# Editing a minibinder against a bacterial MaoC-like protein

The target is a bacterial MaoC-like domain-containing protein.

Target sequence: MASRTEIKPDQAIPSVTKSITEASILEFESTGILDRENIHNNPELAAKRLGTTYTLASGRMSITFAAESLRKFFGSEVFNYTGTVNLKFLRPVKAGDTITVTGAVSGTEKTSGGTRVSVDLFCNNQDGNRTAVGIGTAVVK

Starting minibinder: MSKRERILELARQILSLAEDYPALQNAAQRLLEGKGVENFIRFVKKFGEKYPPEVREKLEEIDRLLKELPPEERKGFDKV

Structure prediction before any mutation:
């Protein structure tokens, strides 16, 4: 198999850019524990606990953006069945922000199920500030 | 295929269709992690009609299958 075995060190993955809106934050939070108010779905609570006038986006939103980049790179079948994303969140994200995911292959390792490919991941906001970093993986045959 | 297995396969199909829909991705991913069954039912009720028809069909099938499960089983799934 020549296709996926030709993945190169430092090969860039497809980038994605997503705009964050208050509506998108609230819709995203509806997929979690819906009956509990938090700083992501209640501006008044965010004001009390954080001193802000707006809610903050969950870090899991950035995980979905990174997963989209990885699906474009590995293909949905490979990524949806073998893929992982792990991010460390460095800066808050709020409505009005735009998040761009970039990444590059950082290593490969042979396994019994194929070759595990590791990808360094970076999320930056519209100001170029790093909001998250991490690693994605998938297993290619 | 059991109802549980069908639900999880539909969630994977949704992940392939959801690149522009982070909430939908998270909802499907939580089901794959054995979580969020009751939240998924509420999510479909509140937001399901906004999605394209092929996504709506899968959301509706998952919703029906989840509602057919005994209440104690709807509280959680084993992780895949």

All structures and binding effects described here are predicted by computation, and none has been measured.

## The loop after helix 1 and the start of helix 2

The first variant combines E19K and F47Y. Binder E19 makes a backbone hydrogen bond to target K18 and a salt bridge with target K72, while lying against the like-charged target E68. Binder F47, in helix 3, rests on target E27 and S30. Relative to the starting design, predicted affinity stays about level, so the start remains the current lead. K19 keeps the backbone bond and the E68 contact, and Y47 touches only E27. Reversing the charge at position 19 removes both a repulsion and an attraction, which may cancel.

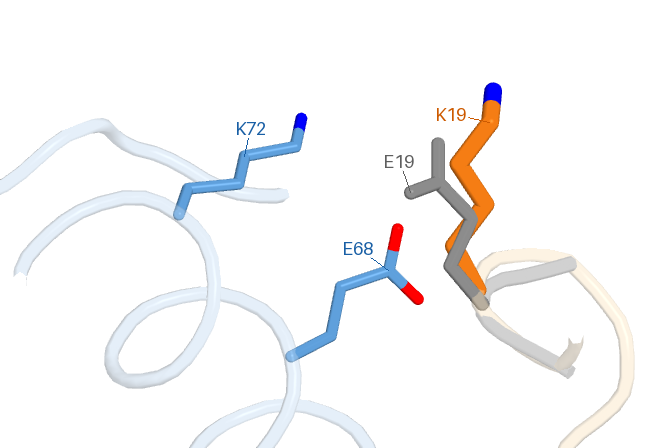
E19K beside target E68 and K72, with the old side chain in gray, the new one in orange and target residues in blue. Only one of the repeated predictions is pictured each time, with dashes for its possible hydrogen bonds; the text goes by what most predictions agree on, which may be fewer bonds.

E19R replaces the same glutamate near target E68 and K72, and comes with E33Q, which neutralizes the helix 2 partner in a salt bridge with target R60. With these edits, the binder is expected to bind less avidly, and neither is kept. No reliable bound arrangement emerges. Giving up the salt bridges to both K72 and R60 is a plausible cause, though the edits cannot be judged separately.

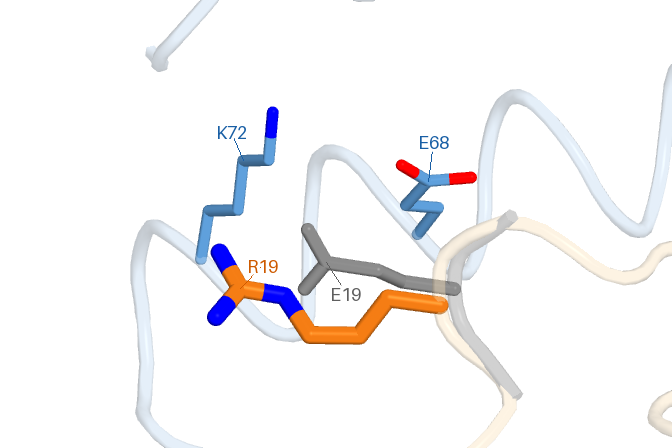
E19R with target E68 and K72.

E19G removes that loop side chain altogether, alongside V37A and K46R at helix 3 positions with no lasting target contact. When modeled, the combination appears to enhance binding, and it becomes the current lead. G19 and A37 make no stable contact, while R46 forms a salt bridge with target D35. Binder R42 loses its own bridge to D35, and binder E9 and N39 lose hydrogen bonds to target Y81 and G32, respectively. Relief of the repulsion from E68, a more flexible loop or the new arginine could each contribute.

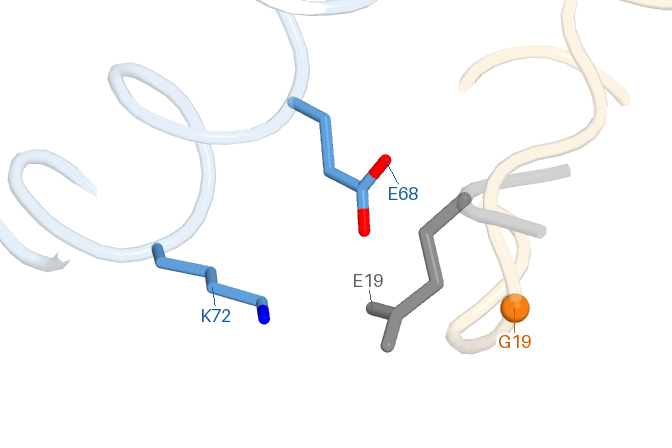
E19G with target E68 and K72.

The next variant carries P22I, A23R and K50R. At the start of helix 2, binder P22 sits against target F28 and F65, and binder A23 against target E27, which also pairs with K50 of binder helix 3. The variant is predicted to underperform the current lead by a wide margin and is dropped. It cannot be placed on the target with confidence. Proline and alanine are compact, so larger side chains may prevent the close approach of helix 2.

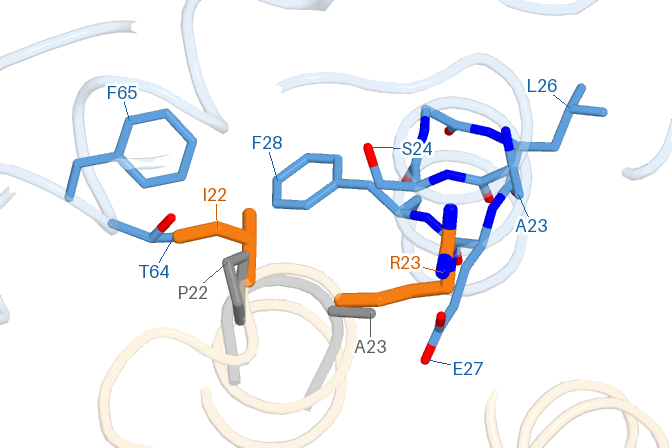
P22I and A23R laid onto the earlier design's pose, near target residues including E27, F28, T64 and F65.

## The periphery of the interface

Q13E adds a negative charge to helix 1, where the glutamine has no steady partner on the target. The edit probably makes no difference to binding in the model, and the current lead stands. E13 also stays clear of the target. Binder N39 regains its hydrogen bond to the backbone of target G32, without evident benefit.

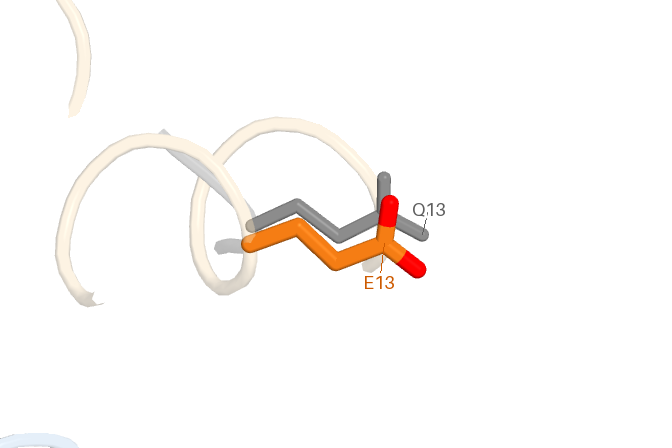
Q13E, with no target residue close enough to be drawn.

E49K reverses a charge in helix 3, again at a position without regular target contact. Against the current lead, computed affinity stays at about baseline, and the variant is not adopted. K49 finds no partner on the target either, which is consistent with the lack of effect.

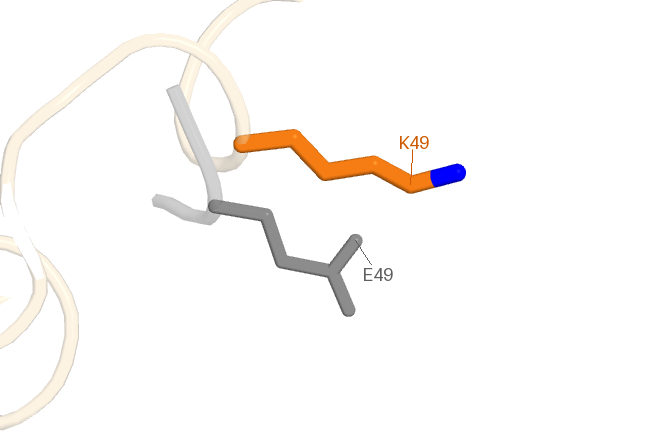
E49K, with no target residue near enough to show.

## Helix 3 and the flanking loops

R42D and F43G alter neighbors in helix 3. In the current lead, R42 only grazes target D35, while F43 lies against target T31. With this pair, the binder is predicted to bind far less avidly, and the edits are discarded. The model finds no dependable placement. Glycine removes the aromatic ring and tends to destabilize helices, and aspartate may repel D35, so either edit could be responsible.

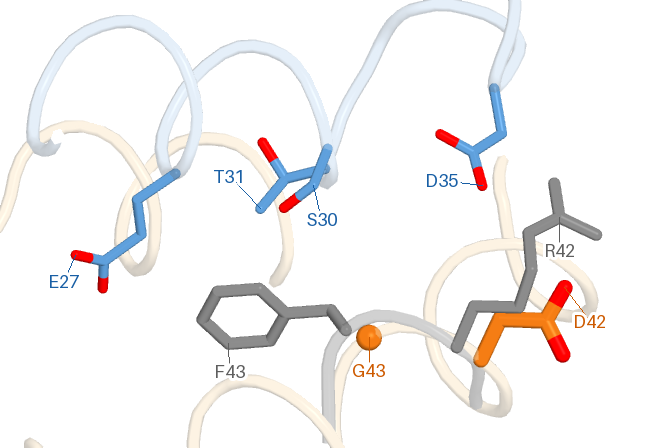
F43G and R42D laid onto the earlier design's pose, with target E27, S30, T31 and D35.

S16Q, K50N and Y51N change polar contacts in separate regions. S16, in binder helix 1, hydrogen-bonds to target N80. Binder K50 and the loop residue Y51 both hold target E27, by a salt bridge and a hydrogen bond. As modeled, these edits appear to impair binding severely, and they are not kept. Q16 only brushes target S76, and neither asparagine engages the target. Binder Y21 takes up E27, but helix 2 loses contacts with target T31 and R71. The asparagines are probably too short to reach E27, and glutamine may be too long for the place of S16.

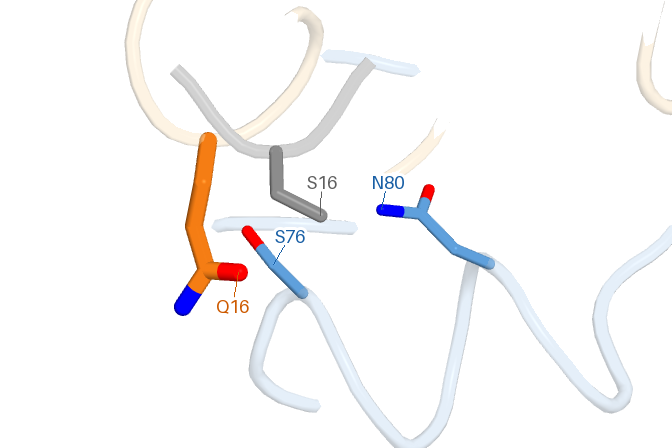
S16Q with target S76 and N80.

D20N neutralizes a binder loop residue near the like-charged target E68, and F43I replaces the ring that rests on target T31. In the prediction, this variant falls far short of the current lead and is set aside. Its bound position is too uncertain to assign contacts. Removing a repulsion would ordinarily help, so suspicion falls on the β-branched isoleucine, although D20N is not cleared.

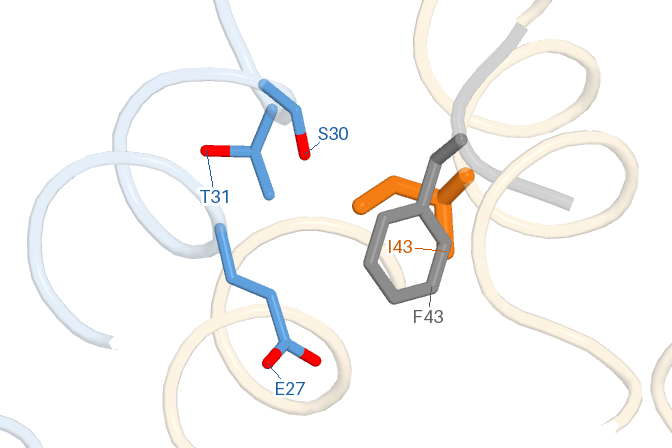
F43I with target E27, S30 and T31.

S16N, F43V and F47Q together alter the serine bonded to target N80 and the phenylalanines that cover target E27, S30 and T31. The model indicates that they probably impair binding greatly, so the current lead is unchanged. N16 still bonds to N80, V43 touches T31 and Q47 touches E27. However, binder A23 loses E27, and binder N26 and A27 lose their contacts with T31. The large rings may support the seating of helix 2, an inference that fits the glycine, isoleucine and valine variants at position 43.

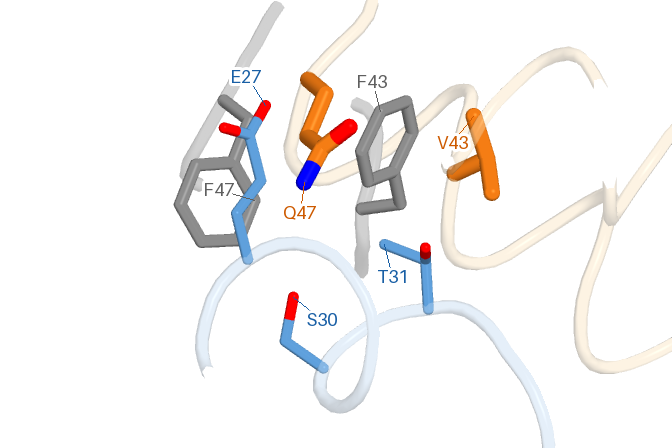
F47Q and F43V with target E27, S30 and T31.

N39D and R42K lie earlier in helix 3, where N39 leans on target T31 and R42 skims target D35. Compared with the current lead, they sharply lower predicted affinity and are rejected. D39 makes only glancing contact with target T31 and G32, while K42 settles against target L34. A new carboxylate may be costly here, because it must shed water near a target segment that already carries the acidic D35.

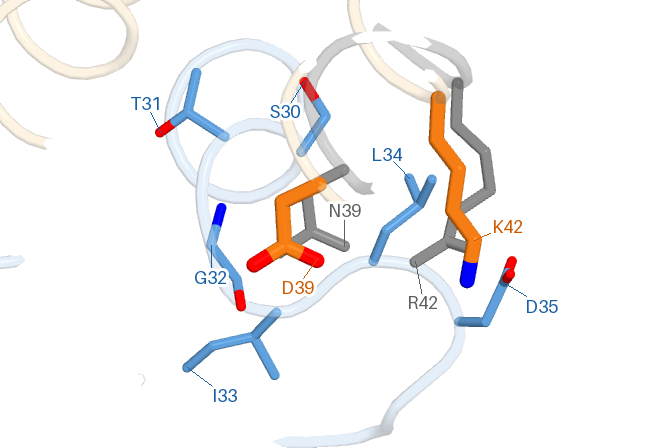
N39D and R42K with the target segment from S30 to D35.

## The periphery and the surface around target T31

Q13E and E49K now appear together, at positions where neither original residue steadily touches the target. With both, the model suggests that the binder may well bind more avidly, and this variant becomes the current lead. E13 and K49 remain out of contact, while binder Q25 gains a hydrogen bond to the backbone of target T64. Each edit is about neutral alone, so the benefit belongs to the pair. Direct contacts do not explain it, though altered charge interactions within the binder might.

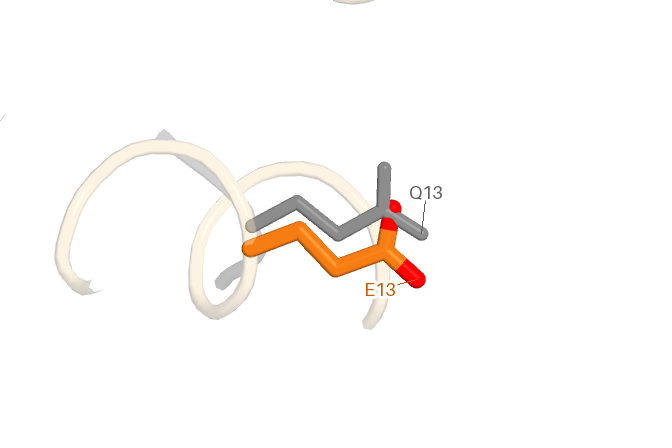
Q13E, with no target residue within drawing range.

A27E and R30A change the face of helix 2 that meets target T31. Binder A27 nestles against that threonine, and binder R30 hydrogen-bonds to its backbone. The modeled pair appears to weaken binding greatly and is not carried forward. No convincing complex is obtained. Glutamate probably crowds a close contact and brings charge into it, while alanine cannot supply the arginine's hydrogen bond.

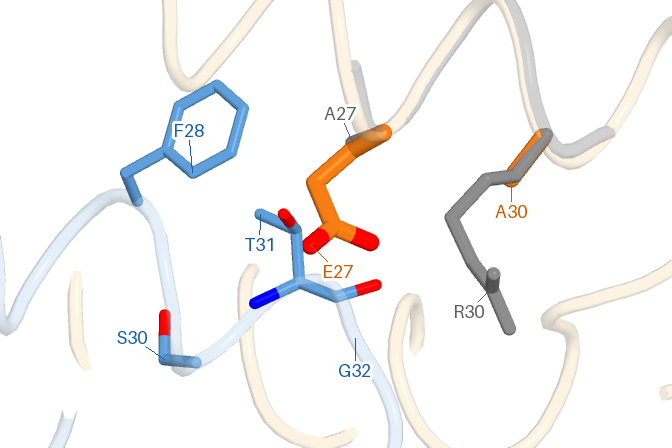
A27E and R30A laid onto the earlier design's pose, with target F28, S30, T31 and G32.

R42L is paired with Y51N. Binder R42 has no persistent target contact in the current lead, whereas Y51 hydrogen-bonds to target E27. The variant is computed to perform far below the current lead and is dropped. L42 lightly touches target S30 and D35, and N51 has no target partner. Binder K50 no longer lies against E27, binder Q25 loses its bond to target T64, and binder R30 nears the like-charged target R60. As in the earlier Y51N variant, binder Y21 engages E27, apparently without making up for the losses.

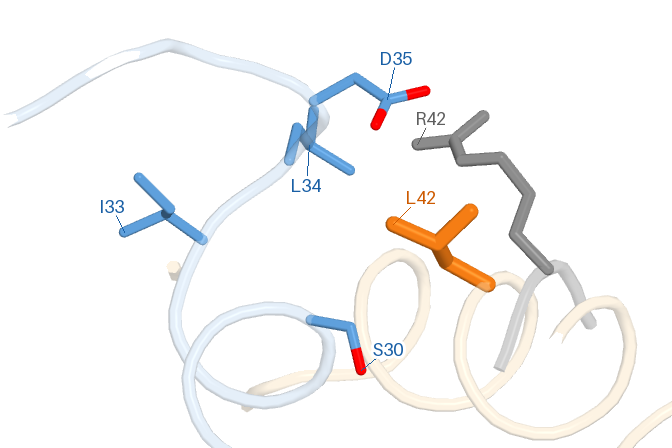
R42L with target S30, I33, L34 and D35.

D20L, N39H and Y51Q each replace a hydrogen-bonding residue. Binder D20 has a backbone bond with target K18, N39 bonds to the backbone of target G32 and touches target L34, and Y51 bonds to target E27. By prediction, the edits probably impair binding, and they are not retained. L20 and Q51 lose contact, H39 bonds to target T31, and the binder shifts. Helix 1 gains contacts with target N80 and Y81, while helix 2 loses contacts with target T31 and T64. This suggests that gains along helix 1 do not repay a loosened helix 2.

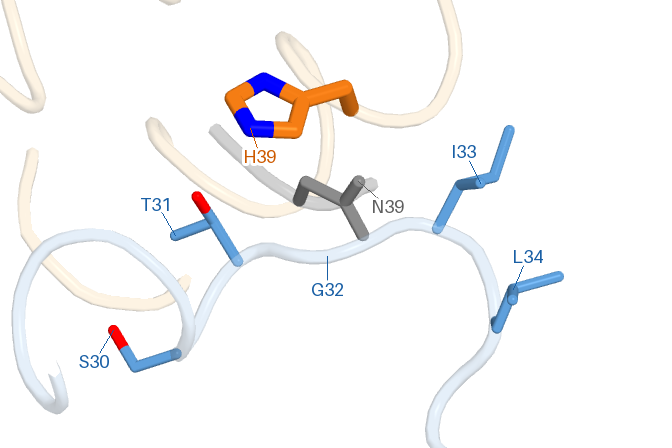
N39H with the target segment from S30 to L34.

## Helix 2 and the loops at its ends

L24A shortens a helix 2 side chain that has no stable contact with the target. With the current lead as the baseline, it raises predicted affinity and is carried forward. A24 does not engage the target either, but salt bridges form between binder D20 and target K18 and between binder E33 and target R60. Meanwhile, binder Q25 releases target T64, and binder K50 stops resting on target E27. The effect belongs to this single edit and is presumably indirect, perhaps through a small change in how helix 2 sits within the binder.

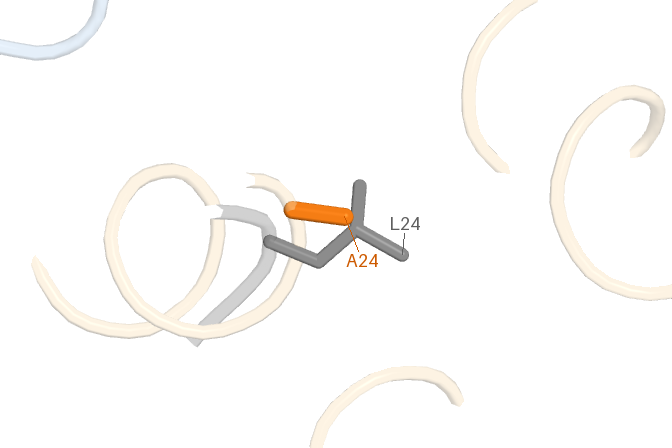
L24A, with no target residue close enough to appear.

D20P and G36L alter the loops on either side of helix 2. Binder D20 now lies against target K18 and pairs with its charge, though still near target E68, and G36 has no steady target contact. With these edits, the binder is expected to bind much less avidly, and the current lead stays. P20 scarcely reaches K18, and binder P22, R30 and R42 lose their packing against target F28, G32 and L34, respectively. Besides removing a salt bridge, the edits restrict both loop backbones, which may misalign the helices.

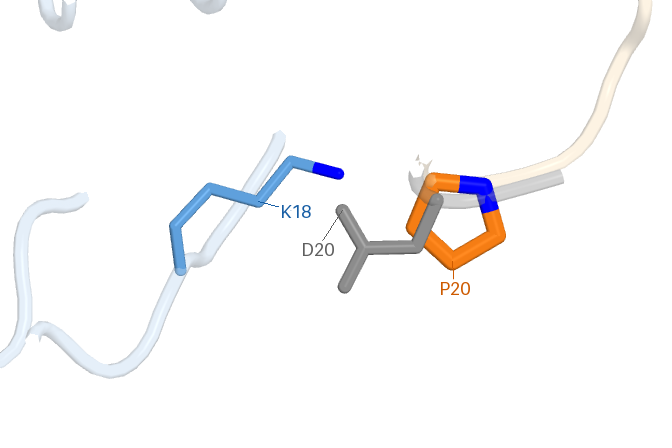
D20P with target K18.

## The interface as a whole

The best design is the L24A variant, which also carries Q13E, E19G, V37A, K46R and E49K. It is predicted to bind far better than the starting design, with a confidently modeled interface.

Final sequence: MSKRERILELAREILSLAGDYPAAQNAAQRLLEGKGAENFIRFVKRFGKKYPPEVREKLEEIDRLLKELPPEERKGFDKV

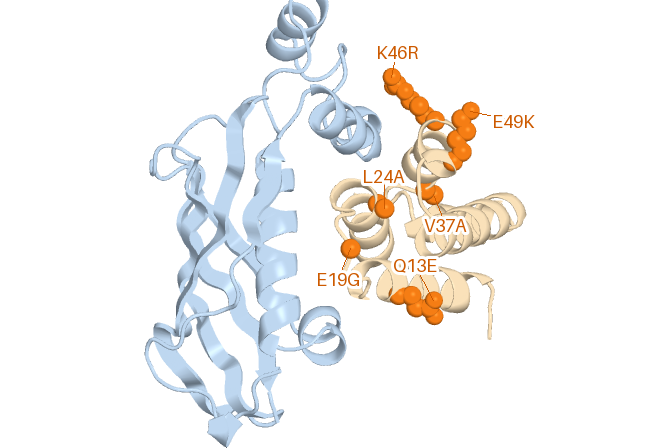
The final complex, with the target in pale blue, the binder in pale orange and the side chains that differ from the start as orange spheres.

Of the edited residues, only R46 touches the target in this model, now at L26. The predictions thus favor preserving the central contacts while adjusting their surroundings: alanine at binder position 24, E13 together with K49, and G19, A37 and R46 as a group.

Most variants combine edits, so preferences at single positions are inferences. The predictions favor compact residues at binder positions 22, 23 and 27, fitting against target E27, F28, T31 and F65, with binder N26 and R30 hydrogen-bonding to T31. They favor aromatic rings at binder positions 43 and 47, a neutral amide at 39, and a tyrosine at 51 that reaches target E27. Around this center, binder S16 bonds to target N80, and the acidic binder residues D20 and E33 pair with target K18 and R60. They disfavor bulk or charge where helix 2 approaches the target, smaller residues in place of the aromatic ones, acidic side chains near target D35, and stiffening of the loops that flank helix 2.